Side-chain replacements in a minibinder against gluconokinase

The starting design is a helical minibinder of 65 residues, modelled against gluconokinase from Hyphomicrobiales.

Target sequence: MTNAVSGLCPQWAQAGHILVMGIAGTGKSEIANRLAAALGGTFIEADDFHSRENVERMRQGIGLTDADRWPWLGAVAQAALCASGSPVIIACSALKRSYRDFLRAKIGALPMFYLIGTPELIGERLANRPGHFATGSLLESQMSTLEPPGEDEATITLDIRLPPEAIVAAALTHLDRMAADGY

Starting binder sequence: SEEREFLRKFDRYFLELEKLNKEERRKLWRKLKKEVREEGKKYPKLSEALLKYFASIFGVDYDAN

Computed backbone of the complex, before any changes:
Amino acid sequence: MTNAVSGLCPQWAQAGHILVMGIAGTGKSEIANRLAAALGGTFIEADDFHSRENVERMRQGIGLTDADRWPWLGAVAQAALCASGSPVIIACSALKRSYRDFLRAKIGALPMFYLIGTPELIGERLANRPGHFATGSLLESQMSTLEPPGEDEATITLDIRLPPEAIVAAALTHLDRMAADGY
Amino acid sequence: SEEREFLRKFDRYFLELEKLNKEERRKLWRKLKKEVREEGKKYPKLSEALLKYFASIFGVDYDAN
């Protein structure tokens, strides 16, 4: 039996893996990168692990099927398990519950920050993405695919109307509270 | 784009839902569903996704009458 000792811990360096989740345009990568830096951990960008075939399909505006996504999610999980440094902060849309379940089956406990915003703000950010080909259809696909976190998923919602530094501060505050409650 | 203008119309509802208590949210929810579906006839999948998104964020039963 593991004897974990904790009090009111202000630091989440002992947290294993954390997911930063949300639809495209919510700033997952920026927030995850900043959070990893603040916690002394490792940032993983899930989009880096797509096959060349998946990247080409997305460039053409073709939606990926579940079959296209399983090898990708497997690669993300492997990278997360092999990463040096803790915590490992993963930026991944992970829009379906089954995708999140797949990651948890591979990685273990995976509390998450769910980035939300007002509808127009998300649309604006998608329209302003560099190198995009199909902004409007991406928004519809993302919103239609999204299965919001279930009540049984350890989730903290963060509002992208806030500046990035405030979003990260809120995330850190919630992580401190979760550690206190879990003790 | 036309989708962005559609989404902007409902930013106001997002902001109002944030300020309401649970009972007030339930009352506004029926009106919001009706308006989103009427205004979003060109975007039926996006309209339903928007409603699910709001329901999740504000703790409203998406199927509630």
């Amino acid at each position: 039996m593991t004897n974990a000792v904790s009090g009111l811990c202000p630091q989440w360096a002992q947290a294993g893996h954390i997911l930063v989740m949300g639809i495209a345009g919510t700033g997952k990568s920026e927030i995850a990168n900043r959070l990893a830096a603040a916690l002394g951990g490792t940032f993983i960008e899930a989009d880096d692990f797509h096959s060349r075939e998946n990247v080409e399909r997305m460039r053409q505006g073709i939606g990926l099927t579940d079959a296209d996504r399983w090898p990708w999610l497997g690669a993300v999980a492997q990278a997360a398990l092999c990463a040096s440094g803790s915590p490992v902060i993963i930026a991944c849309s992970a829009l379906k519950r089954s995708y999140r379940d797949f990651l948890r089956a591979k990685i273990g406990a995976l509390p998450m920050f769910y980035l939300i915003g007002t509808p127009e703000l998300i649309g604006e950010r998608l329209a302003n993405r560099p190198g995009h080909f199909a902004t409007g259809s991406l928004l519809e696909s993302q919103m239609s695919t999204l299965e919001p976190p279930g009540e049984d998923e350890a989730t903290i919602t963060l509002d992208i109307r806030l500046p990035p530094e405030a979003i990260v501060a809120a995330a850190l505050t919630h992580l401190d509270r979760m550690a206190a409650d879990g003790y | 784009s036309e989708e962005r203008e559609f989404l902007r119309k409902f930013d106001r509802y997002f902001l109002e839902l944030e300020k309401l208590n649970k009972e007030e949210r339930r009352k506004l929810w029926r009106k919001l569903k009706k308006e989103v579906r009427e205004e979003g006839k060109k975007y039926p999948k996006l309209s339903e996704a928007l409603l699910k998104y709001f329901a999740s964020i504000f703790g409203v039963d998406y199927d509630a009458n």

The binder sits on the target through helices 1 and 3. On helix 1, Arg4 and Arg8 form salt bridges with target Glu120, Phe14 lies across target Gly117, Thr118 and Pro119, and Glu18 pairs with target Arg161. Helix 3 brings Leu50 and Phe54 against target Pro119, while Tyr53 hydrogen bonds to the backbone of target Gly117.

All structures and binding changes here are computational predictions, and none is confirmed by measurement. Each step replaces binder residues in the baseline, the best design so far, and is compared with it.

Step 1. Ser56 to Ala, on helix 3, is predicted to stabilize the complex greatly. Serine rests on target Pro148, and alanine keeps that contact while adding target Leu146. Both neighbors are nonpolar, so a methyl group probably suits them better than a hydroxyl that must give up water. Alanine also favors helix formation. Ala56 enters the baseline.

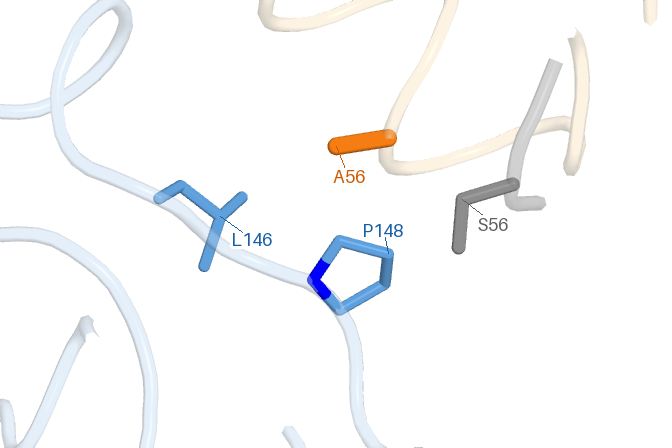
Ser56 to Ala beside target Leu146 and Pro148, with the old side chain gray, the new one orange and target residues blue. Here and below, any dashes link polar atoms that lie close in one sampled model; only those that persist from model to model count as bonds in the text.

Step 2. Leu7 to Phe, Phe14 to Met, Glu18 to Leu and Tyr53 to Phe together score far below the baseline, and no reliable binding position emerges. Tyr53 nestles among target Ile23, Ile122, Met143 and Leu146, and phenylalanine lacks the hydroxyl that can bond to target Gly117. Leu18 cannot pair with target Arg161. Either loss could matter, as could the altered shapes around target Pro119.

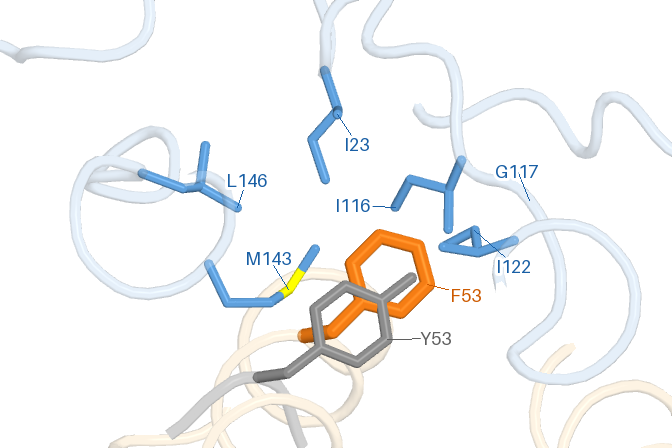
Tyr53 to Phe among target Ile23, Gly117, Ile122, Met143 and Leu146.

Step 3. With Arg8 to Leu, Asp11 to Ser and Phe14 to Glu, predicted binding is much weaker. The binder's placement becomes uncertain. Leu8 cannot form the salt bridge to target Glu120, and Glu14 puts a charge where a ring covers target Gly117 to Pro119, a plausible double penalty. The baseline stands.

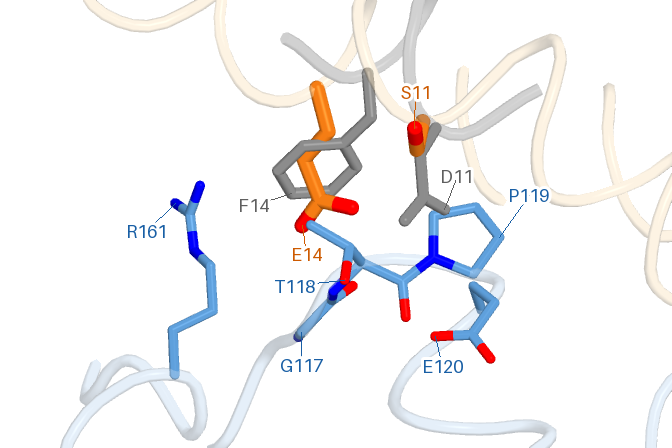
Phe14 to Glu and Asp11 to Ser, overlaid on the earlier pose, near target Gly117 to Glu120 and Arg161.

Step 4. Phe14 to Tyr, Lys22 to Leu and Ile57 to Val yield a design that scores above the baseline. Tyr14 covers the same target residues as phenylalanine, Val57 still meets target Ile116, and position 22, on helix 2, makes no lasting target contact before or after. The contacts therefore do not explain the gain or single out a replacement. All three carry forward.

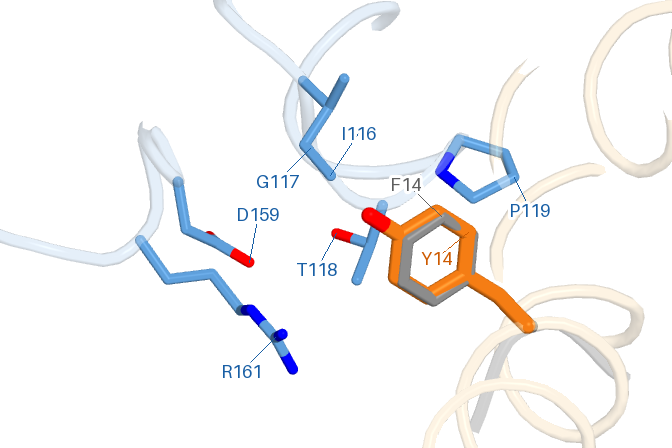
Phe14 to Tyr near target Gly117, Thr118, Pro119, Asp159 and Arg161.

Step 5. Arg4 to His leaves predicted binding about the same. In this baseline, arginine lies against target Glu120 and Glu124. The shorter histidine loses Glu124 but hydrogen bonds to Glu120, perhaps an even trade. Arg4 stays.

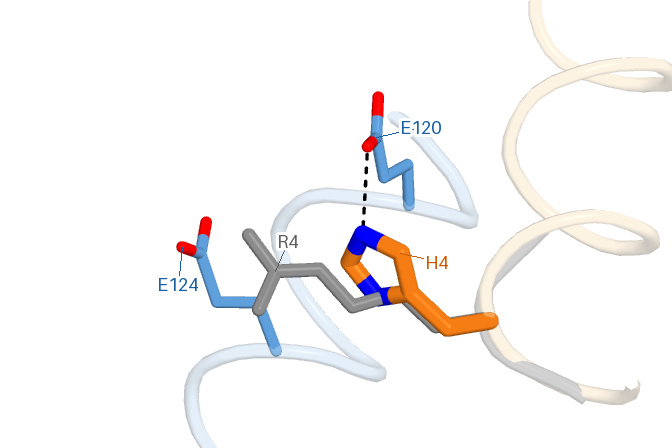
Arg4 to His beside target Glu120 and Glu124.

Step 6. Leu46 to Met, on helix 3, scores level with the baseline. Leucine touches target Glu140, whereas methionine also reaches target Gly136 and Leu139 and makes a backbone hydrogen bond with Glu140. More contact need not mean a better design, possibly because ordering a flexible side chain has a cost. Leu46 is retained.

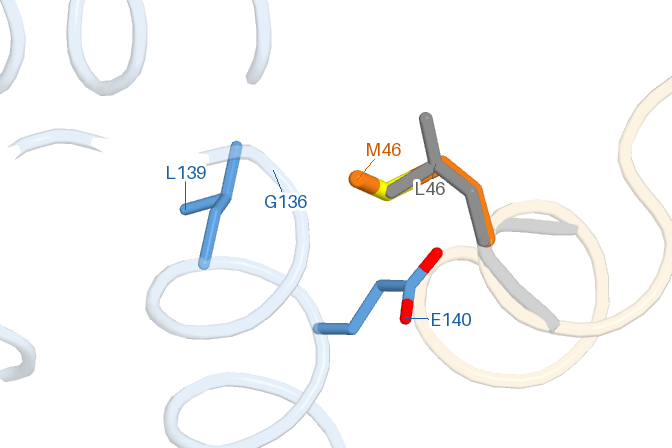
Leu46 to Met beside target Gly136, Leu139 and Glu140.

Step 7. Arg8 to Tyr, Tyr14 to Phe, Glu18 to Ala and Ala49 to Met are predicted to destabilize the complex severely. No dependable arrangement is found. The salt bridges to target Glu120 and Arg161 from positions 8 and 18 are no longer possible, and methionine may crowd the spot where Ala49 meets target Glu140. Phe14 is a less likely cause, since earlier baselines accommodate it.

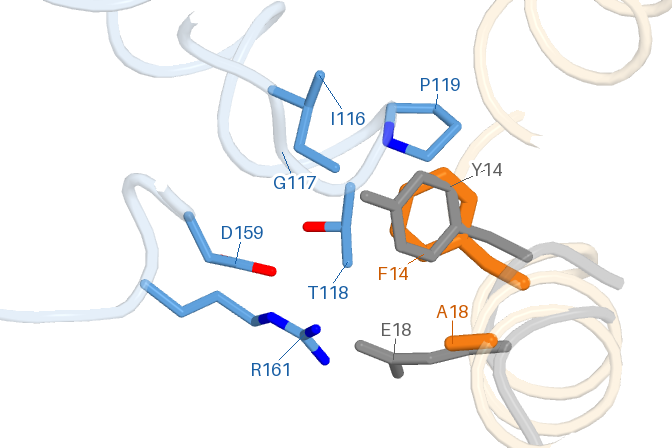
Tyr14 to Phe and Glu18 to Ala, overlaid on the earlier pose, near target Ile116 to Pro119, Asp159 and Arg161.

Step 8. Asp11 to Val, Tyr14 to Phe and Phe54 to Tyr score far below the baseline. The modelled binder shifts to a different position: Val11 meets target Ala169 and Ala170, Phe14 has no consistent partner, and Tyr54 only grazes target Leu162. A hydroxyl added where Phe54 meets target Pro119 could disfavor the original fit, but this step cannot separate it from the other changes.

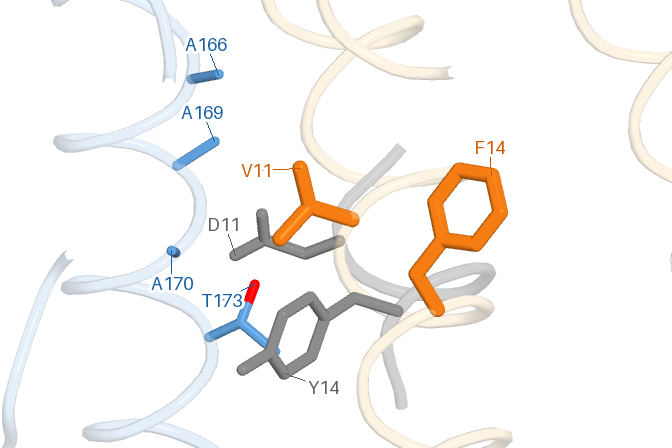
Asp11 to Val and Tyr14 to Phe, with the old binder overlaid on the new pose, near target Ala166, Ala169, Ala170 and Thr173.

Step 9. Lys45 to Phe, on helix 3, makes no appreciable difference to predicted binding. Lysine only brushes target Glu140, and the ring rests on it more fully. An acidic side chain probably offers little reward for a hydrophobic cover. The baseline keeps Lys45.

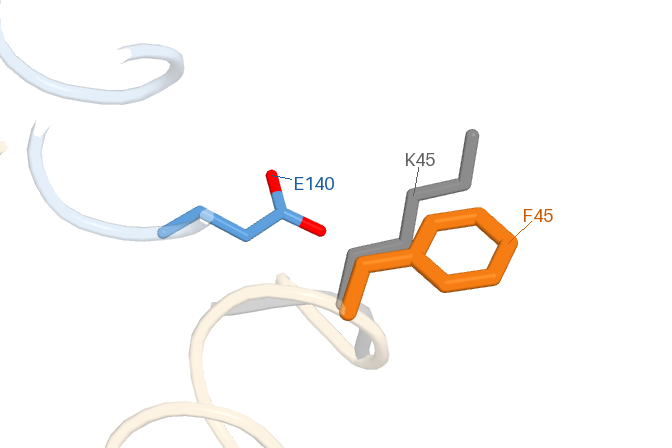
Lys45 to Phe beside target Glu140.

Step 10. After Arg4 to Gln, Tyr14 to Asp, Phe54 to Gln and Ala56 to Pro, predicted binding is far weaker, with no trustworthy pose. The rings at 14 and 54, which both meet target Pro119, become polar groups. Proline also lacks the backbone NH that a helix needs, so it may distort helix 3 beside target Leu146 and Pro148.

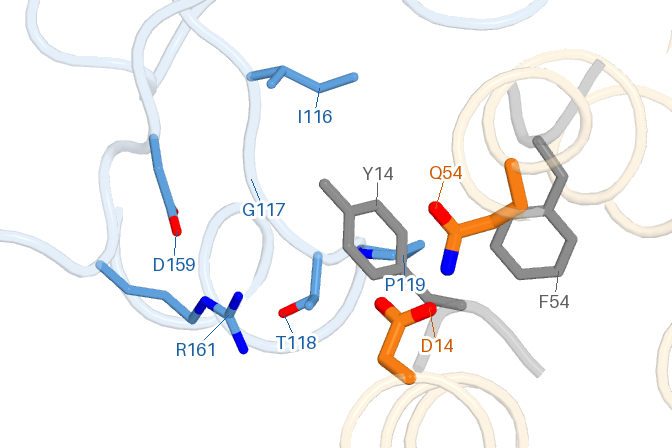
Tyr14 to Asp and Phe54 to Gln near target Ile116 to Pro119, Asp159 and Arg161.

Step 11. Leu7 to Ala, Tyr14 to Phe, Lys45 to Met and Tyr53 to Asn are predicted to destabilize the complex greatly. The binder finds no convincing position. Alanine is probably too short to cover target Pro119 and Leu139 as Leu7 does. Asparagine can form hydrogen bonds, but it lacks the reach and ring surface that Tyr53 presents to target Ile23, Met143 and Leu146.

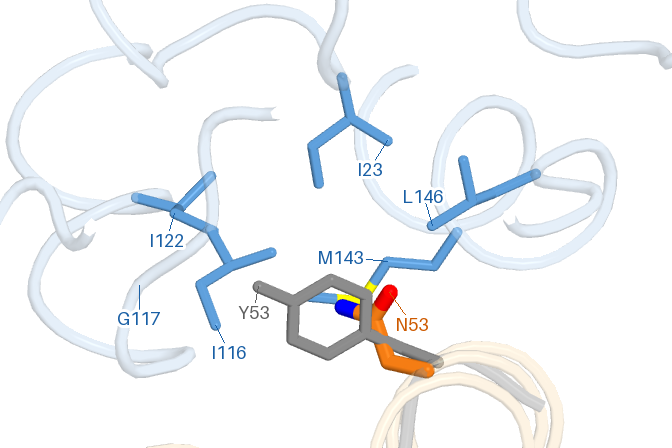
Tyr53 to Asn, overlaid on the earlier pose, among target Ile23, Gly117, Met143 and Leu146.

Step 12. Tyr14 to Trp, Leu46 to Phe and Ala49 to Lys score far below the baseline, leaving the binding geometry unresolved. Each new side chain is larger, so crowding is a reasonable suspect, either over target Gly117 to Pro119 or around target Glu140. Lys49 could in principle pair with that glutamate, but any such attraction does not rescue the combination.

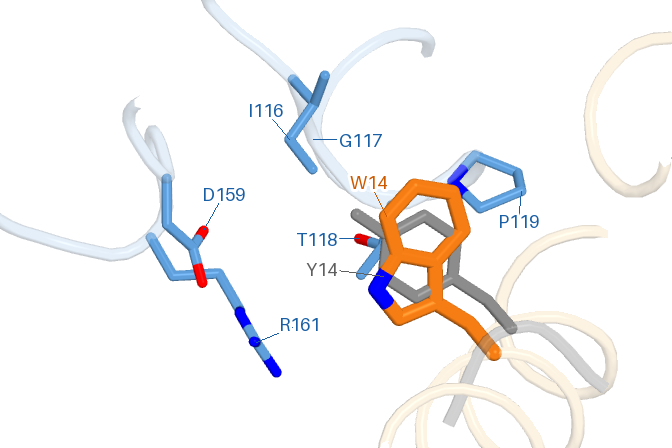
Tyr14 to Trp near target Ile116 to Pro119, Asp159 and Arg161.

Step 13. Arg8 to Ile, Asp11 to Ala and Phe54 to Arg make predicted binding much weaker. No pose is well supported. Isoleucine cannot keep the salt bridge to target Glu120, and alanine's side chain cannot hydrogen bond to that residue's backbone as Asp11 does. Arg54 also brings charge to a nonpolar contact with target Pro119, which is likely costly.

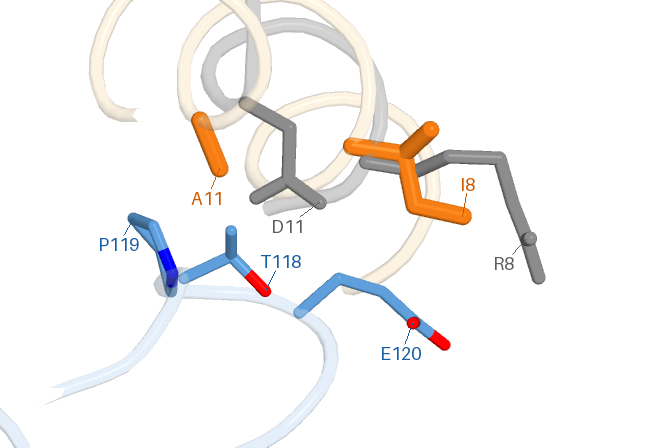
Asp11 to Ala and Arg8 to Ile, overlaid on the earlier pose, near target Thr118, Pro119 and Glu120.

Step 14. Tyr14 to Arg, Leu46 to Gly, Ala49 to Arg and Leu50 to Arg are predicted to destabilize the complex sharply, and the model cannot place the binder with confidence. Leu50 normally fits against target Pro119 and Met143, where a long charged group would be hard to bury. Losing the ring at 14 and loosening helix 3 with glycine may add to the penalty.

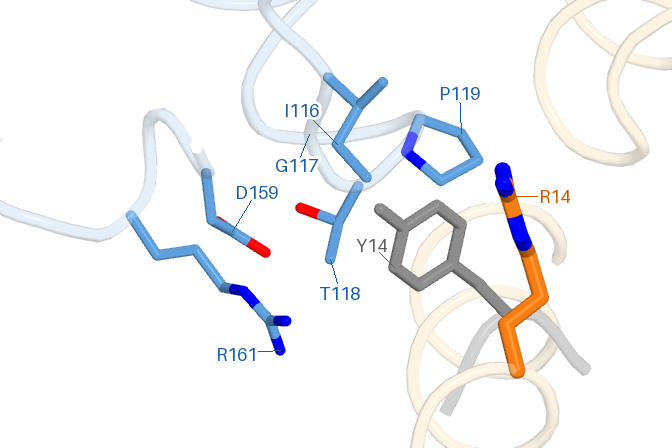
Tyr14 to Arg, overlaid on the earlier pose, near target Ile116 to Pro119, Asp159 and Arg161.

Step 15. Leu7 to Arg, Asp11 to Glu, Phe54 to Gln and Ala56 to Gln score far below the baseline. Arg7 leaves target Pro119, Glu120 and Leu139 for Gly123. Glu11 touches target Thr118 and Glu120 but loses the backbone hydrogen bond. Gln54 scarcely reaches target Pro119, and Gln56 keeps target Pro148 but loses Leu146. Tyr53 trades target Ile23 for Pro119, and Val57 loses target Ile116. The pattern suggests a general loosening of the nonpolar fit.

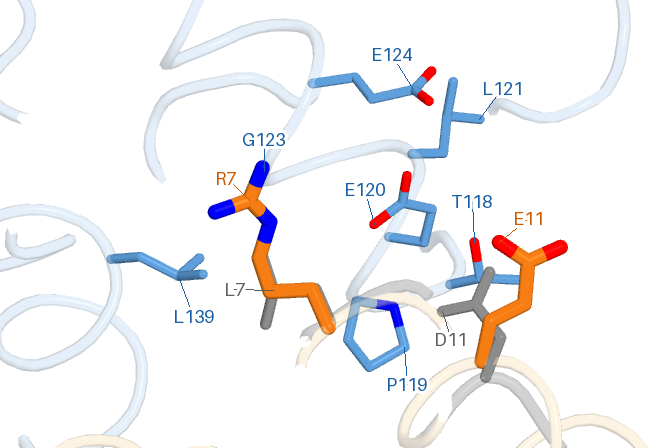
Leu7 to Arg and Asp11 to Glu near target Thr118, Pro119, Glu120, Gly123 and Leu139.

Step 16. With Asp11 to Val, Leu15 to Asp, Leu17 to Met and Glu18 to Met, predicted binding is stronger. Val11 rests on target Thr118, giving up a backbone hydrogen bond but removing a negative charge beside target Glu120. Asp15 takes over the salt bridge to target Arg161, which Leu15 only skims. Met18 lightly touches target Ile116 and Asp159 without glutamate's like-charge conflict with the latter, and position 17 remains off the interface. Tyr14 gains hydrogen bonds to target Asp159 and the Gly117 backbone, plus contact with Arg161. Meanwhile, Glu3 loses a hydrogen bond to target Gly136, Leu7 leaves target Leu139, and Arg8 lies less closely against target Glu120. Better charge placement plausibly outweighs these losses, though no replacement is isolated. All four enter the baseline, and Val11 evidently need not cause the shift seen in step 8.

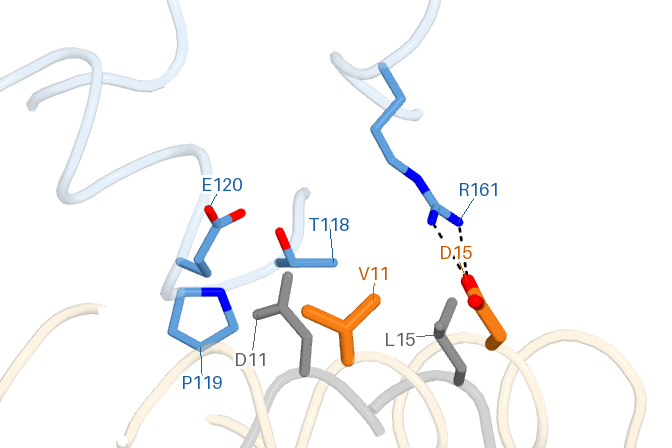
Asp11 to Val and Leu15 to Asp near target Thr118, Pro119, Glu120 and Arg161.

Step 17. Leu46 to Ile, Lys52 to Asp and Phe54 to Arg are predicted to destabilize the complex greatly, with no credible pose. Arg54 again sets charge against target Pro119. Asp52 is shorter than the lysine that touches target Ser144, and both it and the branched Ile46, beside target Glu140, are less favorable in a helix. Any of these could contribute.

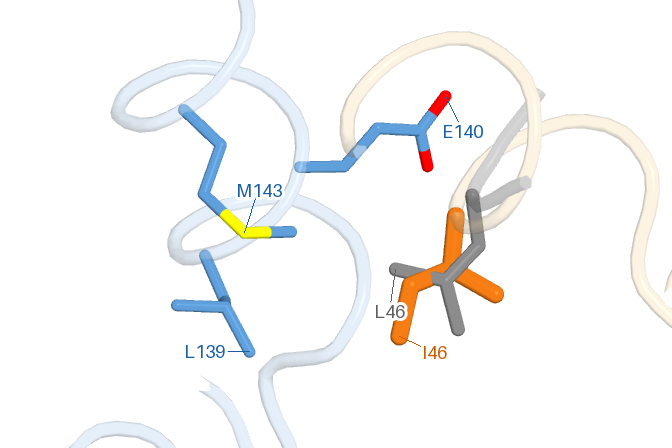
Leu46 to Ile, overlaid on the earlier pose, near target Leu139, Glu140 and Met143.

Step 18. Leu7 to Arg, on its own, scores below the baseline. Arginine keeps leucine's contacts with target Pro119 and Glu120 and adds Leu139, while Arg8 settles back against Glu120. Those contacts alone do not explain the decline. A likely reason is that Arg7 carries charge into a partly nonpolar spot without gaining a salt bridge. Leu7 stays.

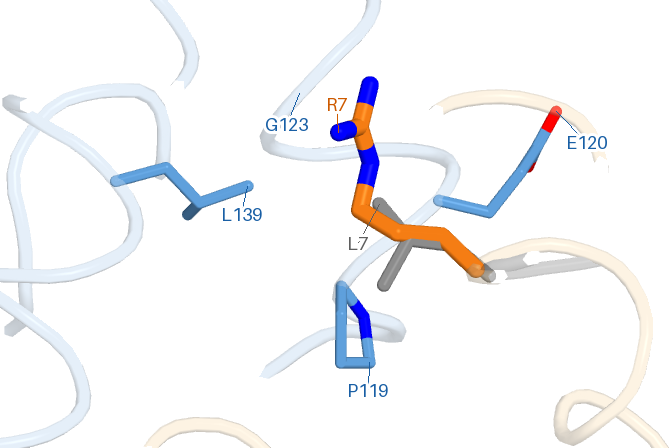
Leu7 to Arg near target Pro119, Glu120, Gly123 and Leu139.

The best design is the baseline from step 16. It carries Val11, Tyr14, Asp15, Met17, Met18, Leu22, Ala56 and Val57, scores far above the start, and has a confidently predicted interface.

Final binder sequence: SEEREFLRKFVRYYDEMMKLNLEERRKLWRKLKKEVREEGKKYPKLSEALLKYFAAVFGVDYDAN

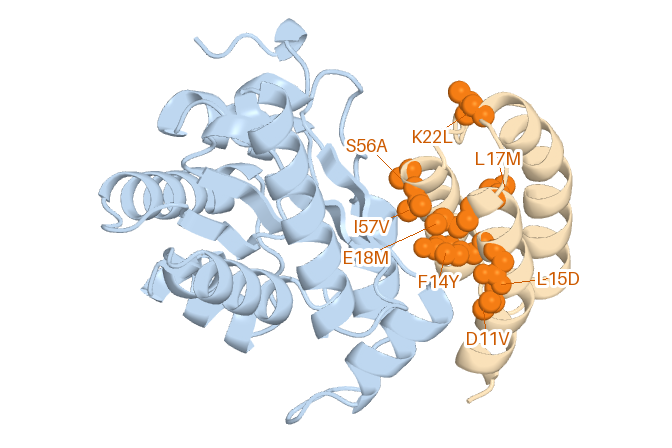
The whole final complex, with the target pale blue, the binder pale orange and side chains that differ from the start as orange spheres.

The predictions favor a nonpolar center around target Pro119, supplied by binder Leu7, Leu50, Tyr53 and Phe54. Tyrosines at 14 and 53 combine ring packing with hydrogen bonds to the target's Gly117 backbone, and Tyr14 also reaches target Asp159. Position 56 favors small, nonpolar alanine against target Leu146 and Pro148, the clearest single gain. Small nonpolar residues also fit at binder positions 11, 49 and 57.

Around this center, the favored design matches charges: binder Arg4 and Arg8 face target Glu120, Arg4 also pairs with Glu124, and binder Asp15 faces target Arg161. It has no acid at 11 or 18 to oppose target Glu120 or Asp159. Position 4 tolerates histidine, and the extra contact tried at 45 and 46 brings no predicted gain.

The predictions argue against arginine at 7. From combined replacements, they more tentatively argue against charge at 14 or 50, polar groups at 54, bulk at 49, proline at 56, and giving up Arg8 or Tyr53.